Scientist: How does an antibody grip a surface that mixes exposed hydrophobic side chains with water-loving carboxylates? That is the problem posed by this YCII-related domain-containing protein.

The target is: MGSFSEVPLPDFIYLIHPLREGFFENPTEEENTAMEEHFQYLKTGMHTGQVVLAGPCLDDTFGLVVFQAQDETSAHAFMMEDPSIQKNVMMAELHPFRISLLGTR

The starting Fv is: VH: EVQLVESGGGLVQPGGSLRLSCAASGFKLGNHLIHWVRQAPGKGLEWVAYILSMWEIMDYADSVKGRFTISADTSKNTAYLQMNSLRAEDTAVYYCARITPRKKKKKKKRKDYWGQGTLVTVSS VL: DIQMTQSPSSLSASVGDRVTITCRASQDIDDDLAWYQQKPGKAPKLLIYSADNLASGVPSRFSGSGSGTDFTLTISSLQPEDFATYYCQQQTYVYLTFGQGTKVEIK

Structure prediction before any mutation:
């Protein structure tokens, strides 16, 4: 029997928004810590290949994470493990996605 | 309460290097866009660079790209501008500033915080 | 990159005069324009943001108008403390672009 593991993993996206009004102007110490942990969580995912890209809108509209997971259940688990969401700093919404075009930098 | 203080300016020969500091107080620097803006004697304002250090995001004006490096040390709450291969046209007062980013479709006040500047003179 | 062009480069006026300064962007920047006042030896001071919003503590004799590519700063009755250089600045992108400045001098 050959290998059956060569099918590409599905893509997903989650968007994050602050729960608290005033977050961008005057984040609390706890909020700052959560966002530092959030960045490290995403850097780890980038190094393992699970996160494809991530970053904030520089106009404070939302944060974006494009990532891969085996199914919607595992995608949801990955999103919910994000420290910014676990610590109730950011709210999030998960969507199935397809990377149709990806450029080079 | 929010304050930015530049330091590290001085006289340097063409081709030399200099590192400017922007010490922040009253807020945590890493969560905010910090800009460097310069003004040559008798001239207008010229944007130089920005950093959003929590996300490792930086950008530079074309006139300094490849010669200047912006960075931050969040433990010291300080941003830096490393200036290499300095030229006479880099002579200026250098300001650091925290400027509220644009927010579409929100009634949001813009607030600016500027330092008082530090003079860099590039002369033989 | 967006270019910002101010007019005039300098002007002479008397106390009490109405002063108008214009700024043109090289492309549509919606209302993402700020005006600054700068006095010698001082950092710039924000006067107007989002084309027509007064910054905190700025006197009501200052006003801004315009959208798209053409913008105007008006000082309705010039005061002695208003002799300064004025800059427009775009904020559509994260990088900043300033006009070349308009020096307002006493006549």
């Amino acid at each position: 029997m050959g290998s059956f593991s060569e099918v590409p993993l599905p893509d997903f996206i989650y968007l994050i928004h602050p729960l608290r009004e005033g977050f961008f102007e005057n984040p609390t110490e706890e909020e700052n810590t959560a966002m530092e942990e959030h960045f490290q969580y995403l850097k780890t995912g980038m190094h393992t290949g699970q996160v494809v890209l991530a970053g904030p809108c520089l106009d404070d509209t939302f944060g974006l994470v494009v990532f891969q997971a085996q199914d919607e259940t595992s995608a949801h688990a990955f999103m919910m493990e994000d420290p910014s969401i676990q610590k109730n700093v950011m709210m999030a919404e998960l969507h199935p996605f397809r990377i149709s075009l990806l450029g080079t930098r | 309460e929010v304050q930015l203080v530049e330091s590290g300016g001085g006289l340097v020969q063409p081709g030399g290097s200099l590192r400017l500091s922007c010490a922040a107080s009253g807020f945590k620097l890493g969560n905010h866009l910090i800009h460097w803006v310069r003004q040559a004697p008798g001239k207008g304002l010229e944007w130089v660079a920005y950093i959003l250090s929590m996300w490792e995001i930086m950008d530079y004006a074309d006139s300094v790209k490849g010669r200047f490096t912006i960075s931050a040390d969040t433990s010291k709450n300080t941003a830096y501008l490393q200036m290499n291969s300095l030229r006479a046209e880099d002579t200026a007062v250098y300001y650091c500033a925290r400027i509220t980013p644009r927010k579409k479709k929100k009634k949001k006040k813009r607030k600016d915080y500027w330092g008082q500047g530090t003079l860099v003179t590039v002369s033989s | 990159d967006i270019q910002m062009t101010q007019s005039p480069s300098s002007l002479s006026a008397s106390v009490g005069d109405r002063v108008t300064i214009t700024c043109r962007a090289s492309q549509d920047i919606d209302d993402d324009l700020a005006w600054y006042q700068q006095k010698p030896g001082k950092a710039p001071k924000l006067l107007i943001y989002s084309a027509d919003n007064l910054a905190s503590g700025v006197p009501s004799r200052f006003s801004g108008s315009g959208s798209g590519t053409d913008f105007t700063l008006t000082i309705s009755s010039l005061q002695p403390e208003d002799f300064a250089t004025y800059y427009c600045q775009q904020q559509t992108y994260v990088y900043l672009t300033f006009g070349q400045g308009t020096k307002v001098e006493i006549k």

Colleague: All structures and binding changes here are computed, not measured, and reflect how a structure prediction model rates each interface. HC and LC mark the antibody's heavy and light chains, each numbered sequentially. Initially, HC Met54, Trp55 and Ile57 in CDR-H2 cover a hydrophobic patch including target Met35, Phe39, Pro56 and Leu58. CDR-H1 sits by target Asn32, while CDR-H3 lysines meet acidic residues.

Scientist: What does HC W55F/P101R/K104R do?

Colleague: Computed binding goes up, making this the parent. HC Phe55 keeps target Phe39 and Pro56 but gives up His38. HC Arg101 and Arg104 form new salt bridges to target Asp59 and Glu25, respectively. Charge pairing plausibly helps, though the mutations cannot be credited separately.

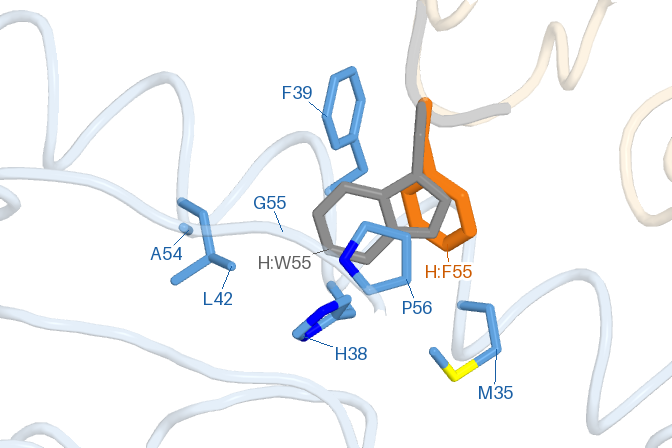
HC W55F near target His38, Phe39 and Pro56, with the old side chain gray, the new one orange and target residues blue. These views use one predicted model apiece and draw its polar contacts as dashes; a bond that most other predictions lack is treated as absent in the text.

Scientist: And HC H32F/K108Y?

Colleague: Predicted binding is weaker. HC Phe32 rests against target Glu25 and Pro27, which histidine only grazes, but HC Tyr108 loses the lysine's salt bridge to target Glu21. The added packing apparently cannot offset the costs, and the parent stays.

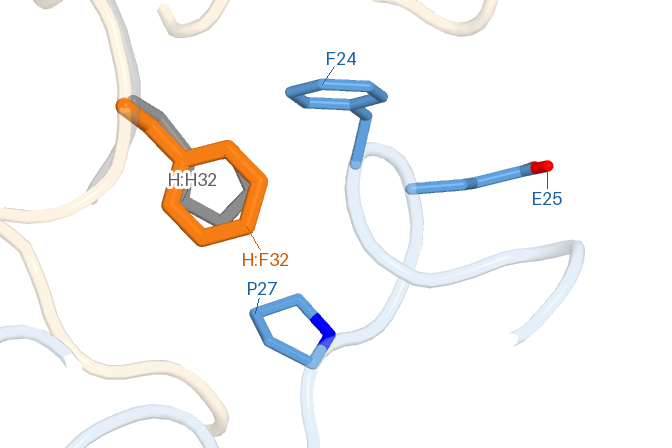
HC H32F beside target Phe24, Glu25 and Pro27.

Scientist: What about HC N31L/L52N?

Colleague: Predicted affinity decreases sharply. In the parent, HC Asn31 hydrogen-bonds to target Asn32, and HC Leu52 skirts target Pro56 and Leu58. The variant cannot be placed reliably, so its contacts offer no explanation.

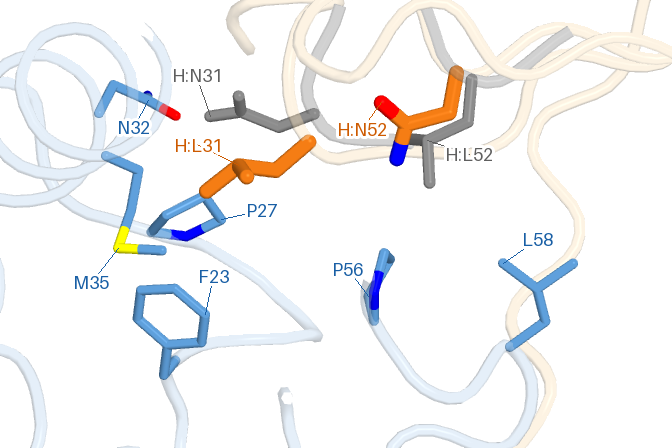
HC N31L/L52N with target Asn32, Met35, Pro56 and Leu58.

Scientist: How does HC H32N/L52F/R104E fare?

Colleague: The modelled interaction gets much weaker, with no dependable arrangement of the complex. HC Glu104 puts a negative charge where arginine pairs with target Glu25. Repulsion is plausible, but the other mutations may contribute.

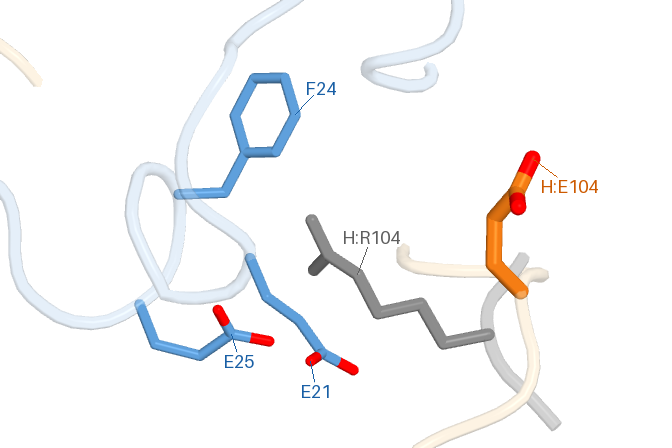
HC R104E near target Glu21, Phe24 and Glu25.

Scientist: And HC E56Q/R102Y?

Colleague: Computed binding goes down steeply, and the docking is uncertain. HC Glu56 lies against target Phe39 and forms a salt bridge with Lys43, which neutral glutamine cannot do. That is the more visible cost, since HC Arg102 has no lasting contact in this parent.

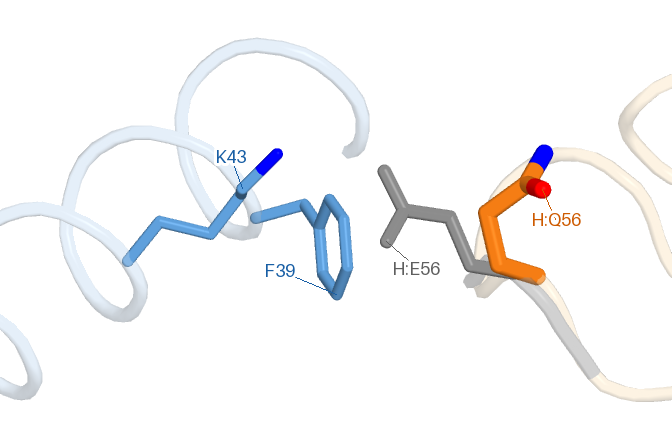
HC E56Q, laid onto the parent's pose, beside target Phe39 and Lys43.

Scientist: What happens with HC K28N/M54K/F55V?

Colleague: Predicted binding is far weaker, without a trustworthy structure. The mutations remove HC Lys28's charge opposite target Glu29, put a charge where HC Met54 meets target Met35, and shrink the HC side chain covering target Phe39 and Pro56. Any of these could hurt.

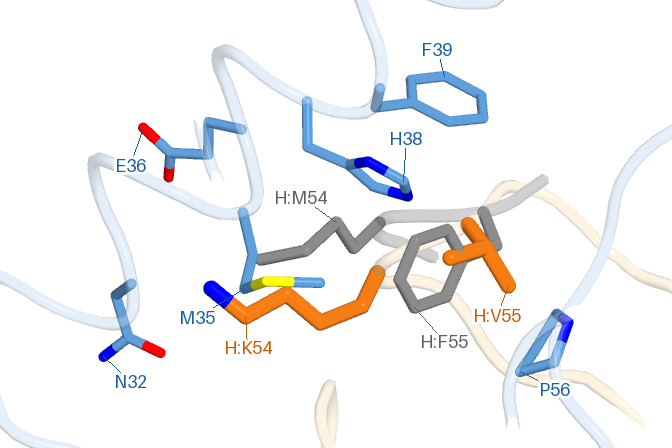
HC M54K/F55V with target Met35, Glu36, Phe39 and Pro56.

Scientist: And HC K28Y/K108L?

Colleague: Predicted affinity increases, and this variant becomes the parent. HC Tyr28 stays against target Asn32, exchanging a salt bridge to Glu29 for a hydrogen bond to Glu36. HC Leu108 loses the bridge to target Glu21 and only brushes Glu25. Exposed salt bridges may be worth little here, since water competes for the charges.

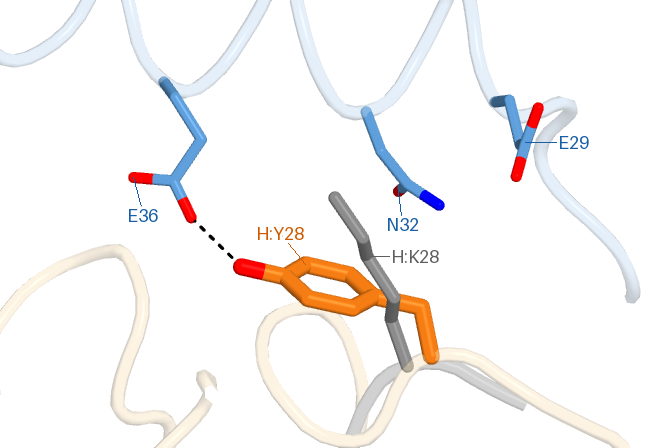
HC K28Y among target Glu29, Asn32 and Glu36.

Scientist: What does HC Y28K/K103R do?

Colleague: The modelled interaction gets weaker. HC Arg103 gains packing against target Phe24 and Asp60, but the hydrogen bonds from HC Tyr28 to target Glu36 and from HC Asn31 to target Asn32 disappear. The CDR-H1 losses seem to outweigh the gains.

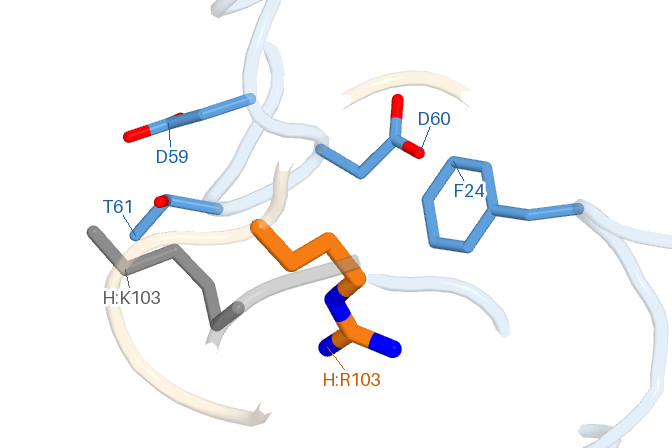
HC K103R near target Phe24, Asp59 and Asp60.

Scientist: How about HC Y28N/R102G/L108F?

Colleague: Computed binding goes down a long way. HC Asn28 still touches target Asn32 but lacks the bond to Glu36. In this parent, HC Arg102 lies against target Phe24 and pairs with Glu25; glycine does neither and may loosen the loop. HC Phe108 makes only glancing contact.

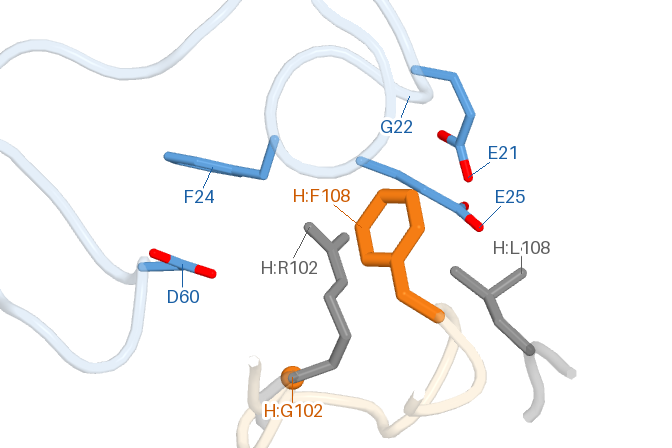
HC R102G/L108F with target Glu21, Phe24 and Glu25.

Scientist: And HC N31S/R101T/L108R?

Colleague: Predicted binding is essentially unchanged, so the parent stays. HC Ser31 preserves the hydrogen bond to target Asn32, and HC position 101 is marginal with either side chain. HC Arg108 adds salt bridges to target Glu25 and Asp60, yet the combination brings no net benefit.

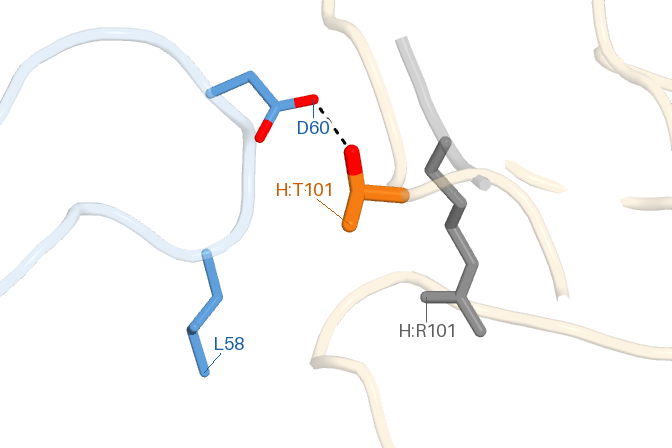
HC R101T beside target Leu58 and Asp60.

Scientist: What about HC Y28K with LC D30E?

Colleague: Predicted affinity decreases. LC position 30 has no stable contact either way, while HC Lys28 again lacks the hydrogen bond to target Glu36. This points more directly to tyrosine being useful, although an indirect LC effect remains possible.

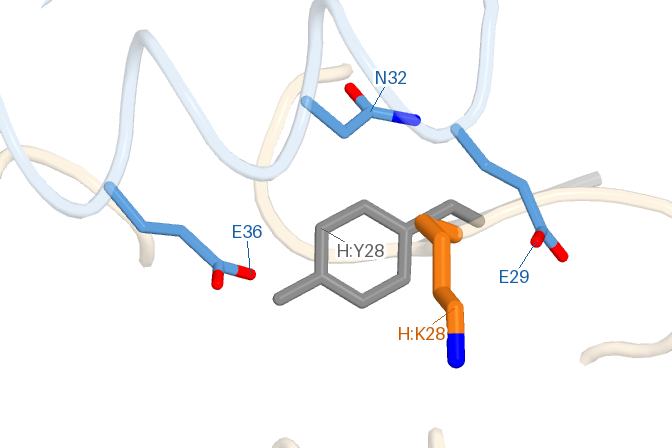
HC Y28K near target Glu29, Asn32 and Glu36.

Scientist: And HC Y28N/F55G/R101N?

Colleague: Predicted binding is much weaker, and no reliable complex emerges. HC Arg101 only skims target Asp60 in the parent, so likelier causes are losing HC Tyr28 and stripping the HC Phe55 ring from target Phe39 and Pro56.

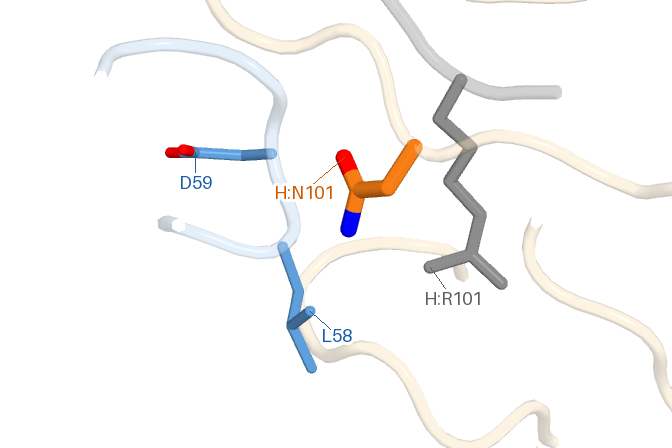
HC R101N beside target Leu58 and Asp59.

Scientist: What happens with HC N31L/T100P?

Colleague: The modelled interaction gets stronger, and both mutations carry forward. HC Leu31 trades a hydrogen bond for packing against target Phe23, Pro27, Asn32 and Met35, a largely nonpolar cluster that should suit leucine. HC Pro100 makes no persistent contact but might stiffen CDR-H3. This suggests that HC L52N is the liability in N31L/L52N, though the parents differ.

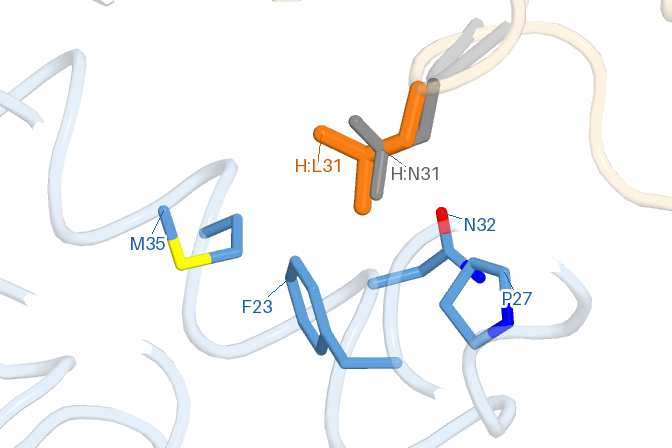
HC N31L among target Phe23, Pro27, Asn32 and Met35.

Scientist: How does HC L31Y/L52I/I57T fare?

Colleague: Computed binding goes down sharply, leaving the geometry uncertain. HC Tyr31 may be too bulky for leucine's niche, and HC Thr57 offers target Pro56 and Leu58 less nonpolar surface. HC Leu52 hardly reaches the target, but could support its loop.

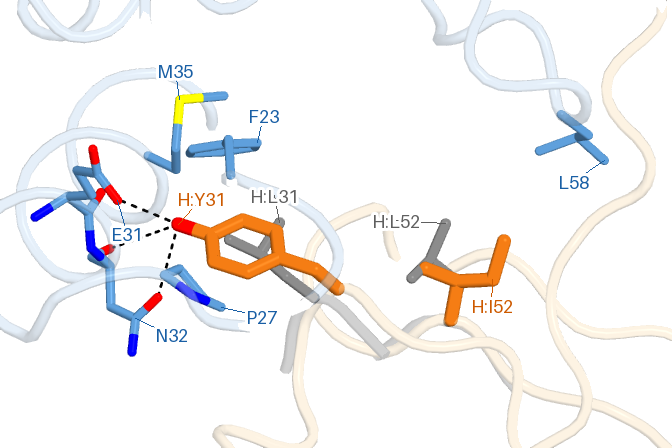
HC L31Y/L52I with target Phe23, Pro27, Met35 and Leu58.

Scientist: And HC I57Y/R101K?

Colleague: Predicted affinity decreases greatly. HC Lys101 retains arginine's contacts in this parent, including a salt bridge to target Asp60. However, HC Tyr57 loses target Pro56, and HC Leu31 loses target Asn32. A poorly fitting ring at HC position 57 is the likelier explanation.

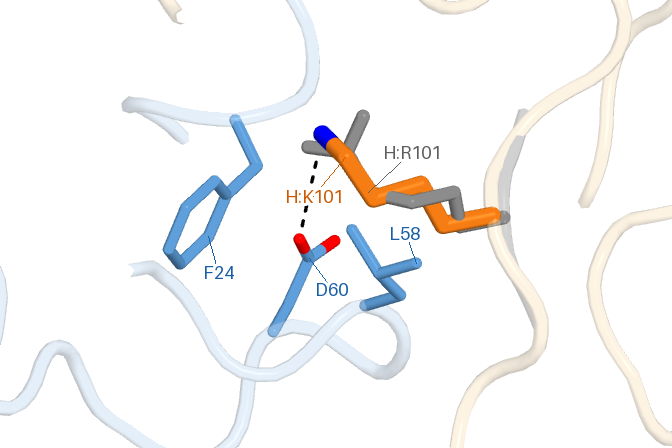
HC R101K near target Phe24, Leu58 and Asp60.

Scientist: What does HC H32Y/K103E/R104K do?

Colleague: The modelled interaction gets far weaker. HC Tyr32 gains packing and a hydrogen bond to the backbone of target Glu25, but HC Glu103 loses lysine's salt bridge to target Asp60. HC Lys104 gives up only faint contacts. Reversing a charge beside an acidic loop probably matters most.

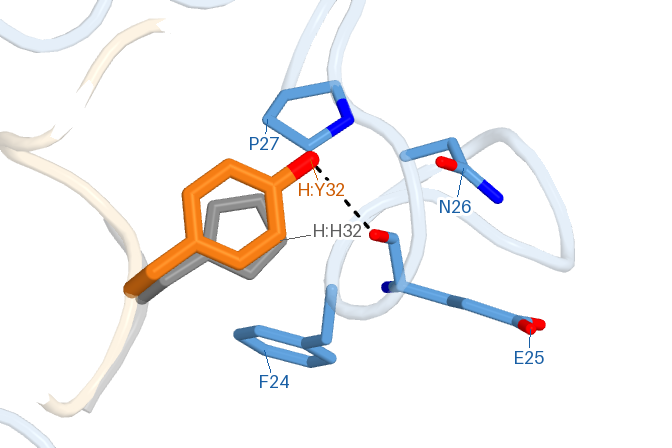
HC H32Y beside target Phe24, Glu25 and Pro27.

Scientist: And HC L31N/L108K?

Colleague: Predicted binding is weaker. HC Asn31 recovers its hydrogen bond to target Asn32 but surrenders leucine's packing, while HC Lys108 finds no steady partner. With HC Pro100 still present, this supports a contribution from HC Leu31 itself.

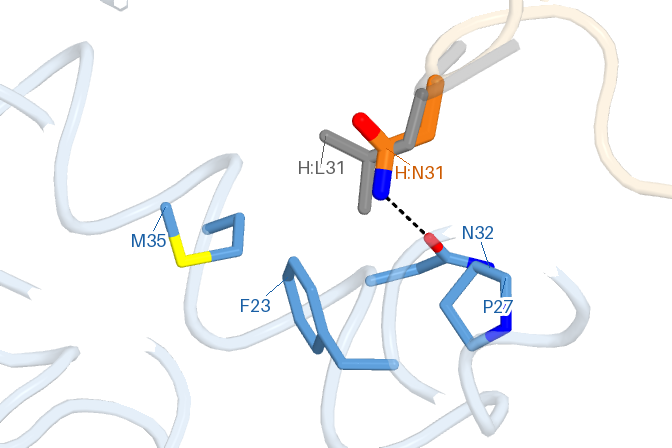
HC L31N with target Phe23, Pro27, Asn32 and Met35.

Scientist: Which design is best overall?

Colleague: The variant carrying HC K28Y/N31L/W55F/T100P/P101R/K104R/K108L. Its predicted binding is far stronger than the starting design's, and its interface is confidently modelled.

Its sequence is: VH: EVQLVESGGGLVQPGGSLRLSCAASGFYLGLHLIHWVRQAPGKGLEWVAYILSMFEIMDYADSVKGRFTISADTSKNTAYLQMNSLRAEDTAVYYCARIPRRKRKKKLKRKDYWGQGTLVTVSS VL: DIQMTQSPSSLSASVGDRVTITCRASQDIDDDLAWYQQKPGKAPKLLIYSADNLASGVPSRFSGSGSGTDFTLTISSLQPEDFATYYCQQQTYVYLTFGQGTKVEIK

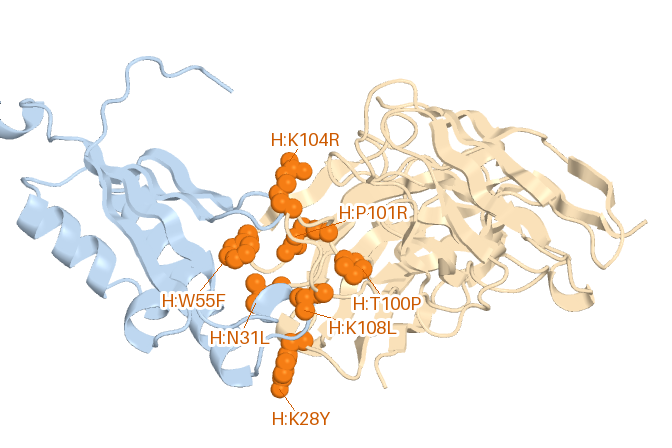
The final complex, with the target pale blue, the binder pale orange and side chains that differ from the start as orange spheres.

Scientist: What does this target want from a binder?

Colleague: The predictions favor a closely fitted hydrophobic center. HC Leu31 meets target Phe23, Pro27 and Met35; HC Met54 and Phe55 together cover target Met35, Phe39 and Pro56; and HC Ile57 joins LC Val94 at target Leu58. Tyrosine is favored at HC position 28, where it finally lies against target Glu29 and Asn32, so its value may go beyond the earlier hydrogen bond.

Around that center, they favor complementary charges: HC Glu56 opposite target Lys43, HC Arg101 and Lys103 at target Asp60, and HC Lys107 at target Glu21. Because the mutations come in groups, individual preferences remain inferences. Still, the predictions argue against acidic replacements in CDR-H3's basic stretch, small residues at HC position 55, and disturbing HC Leu52 or Ile57. An extra ring or salt bridge at the edge is no assurance of stronger predicted binding.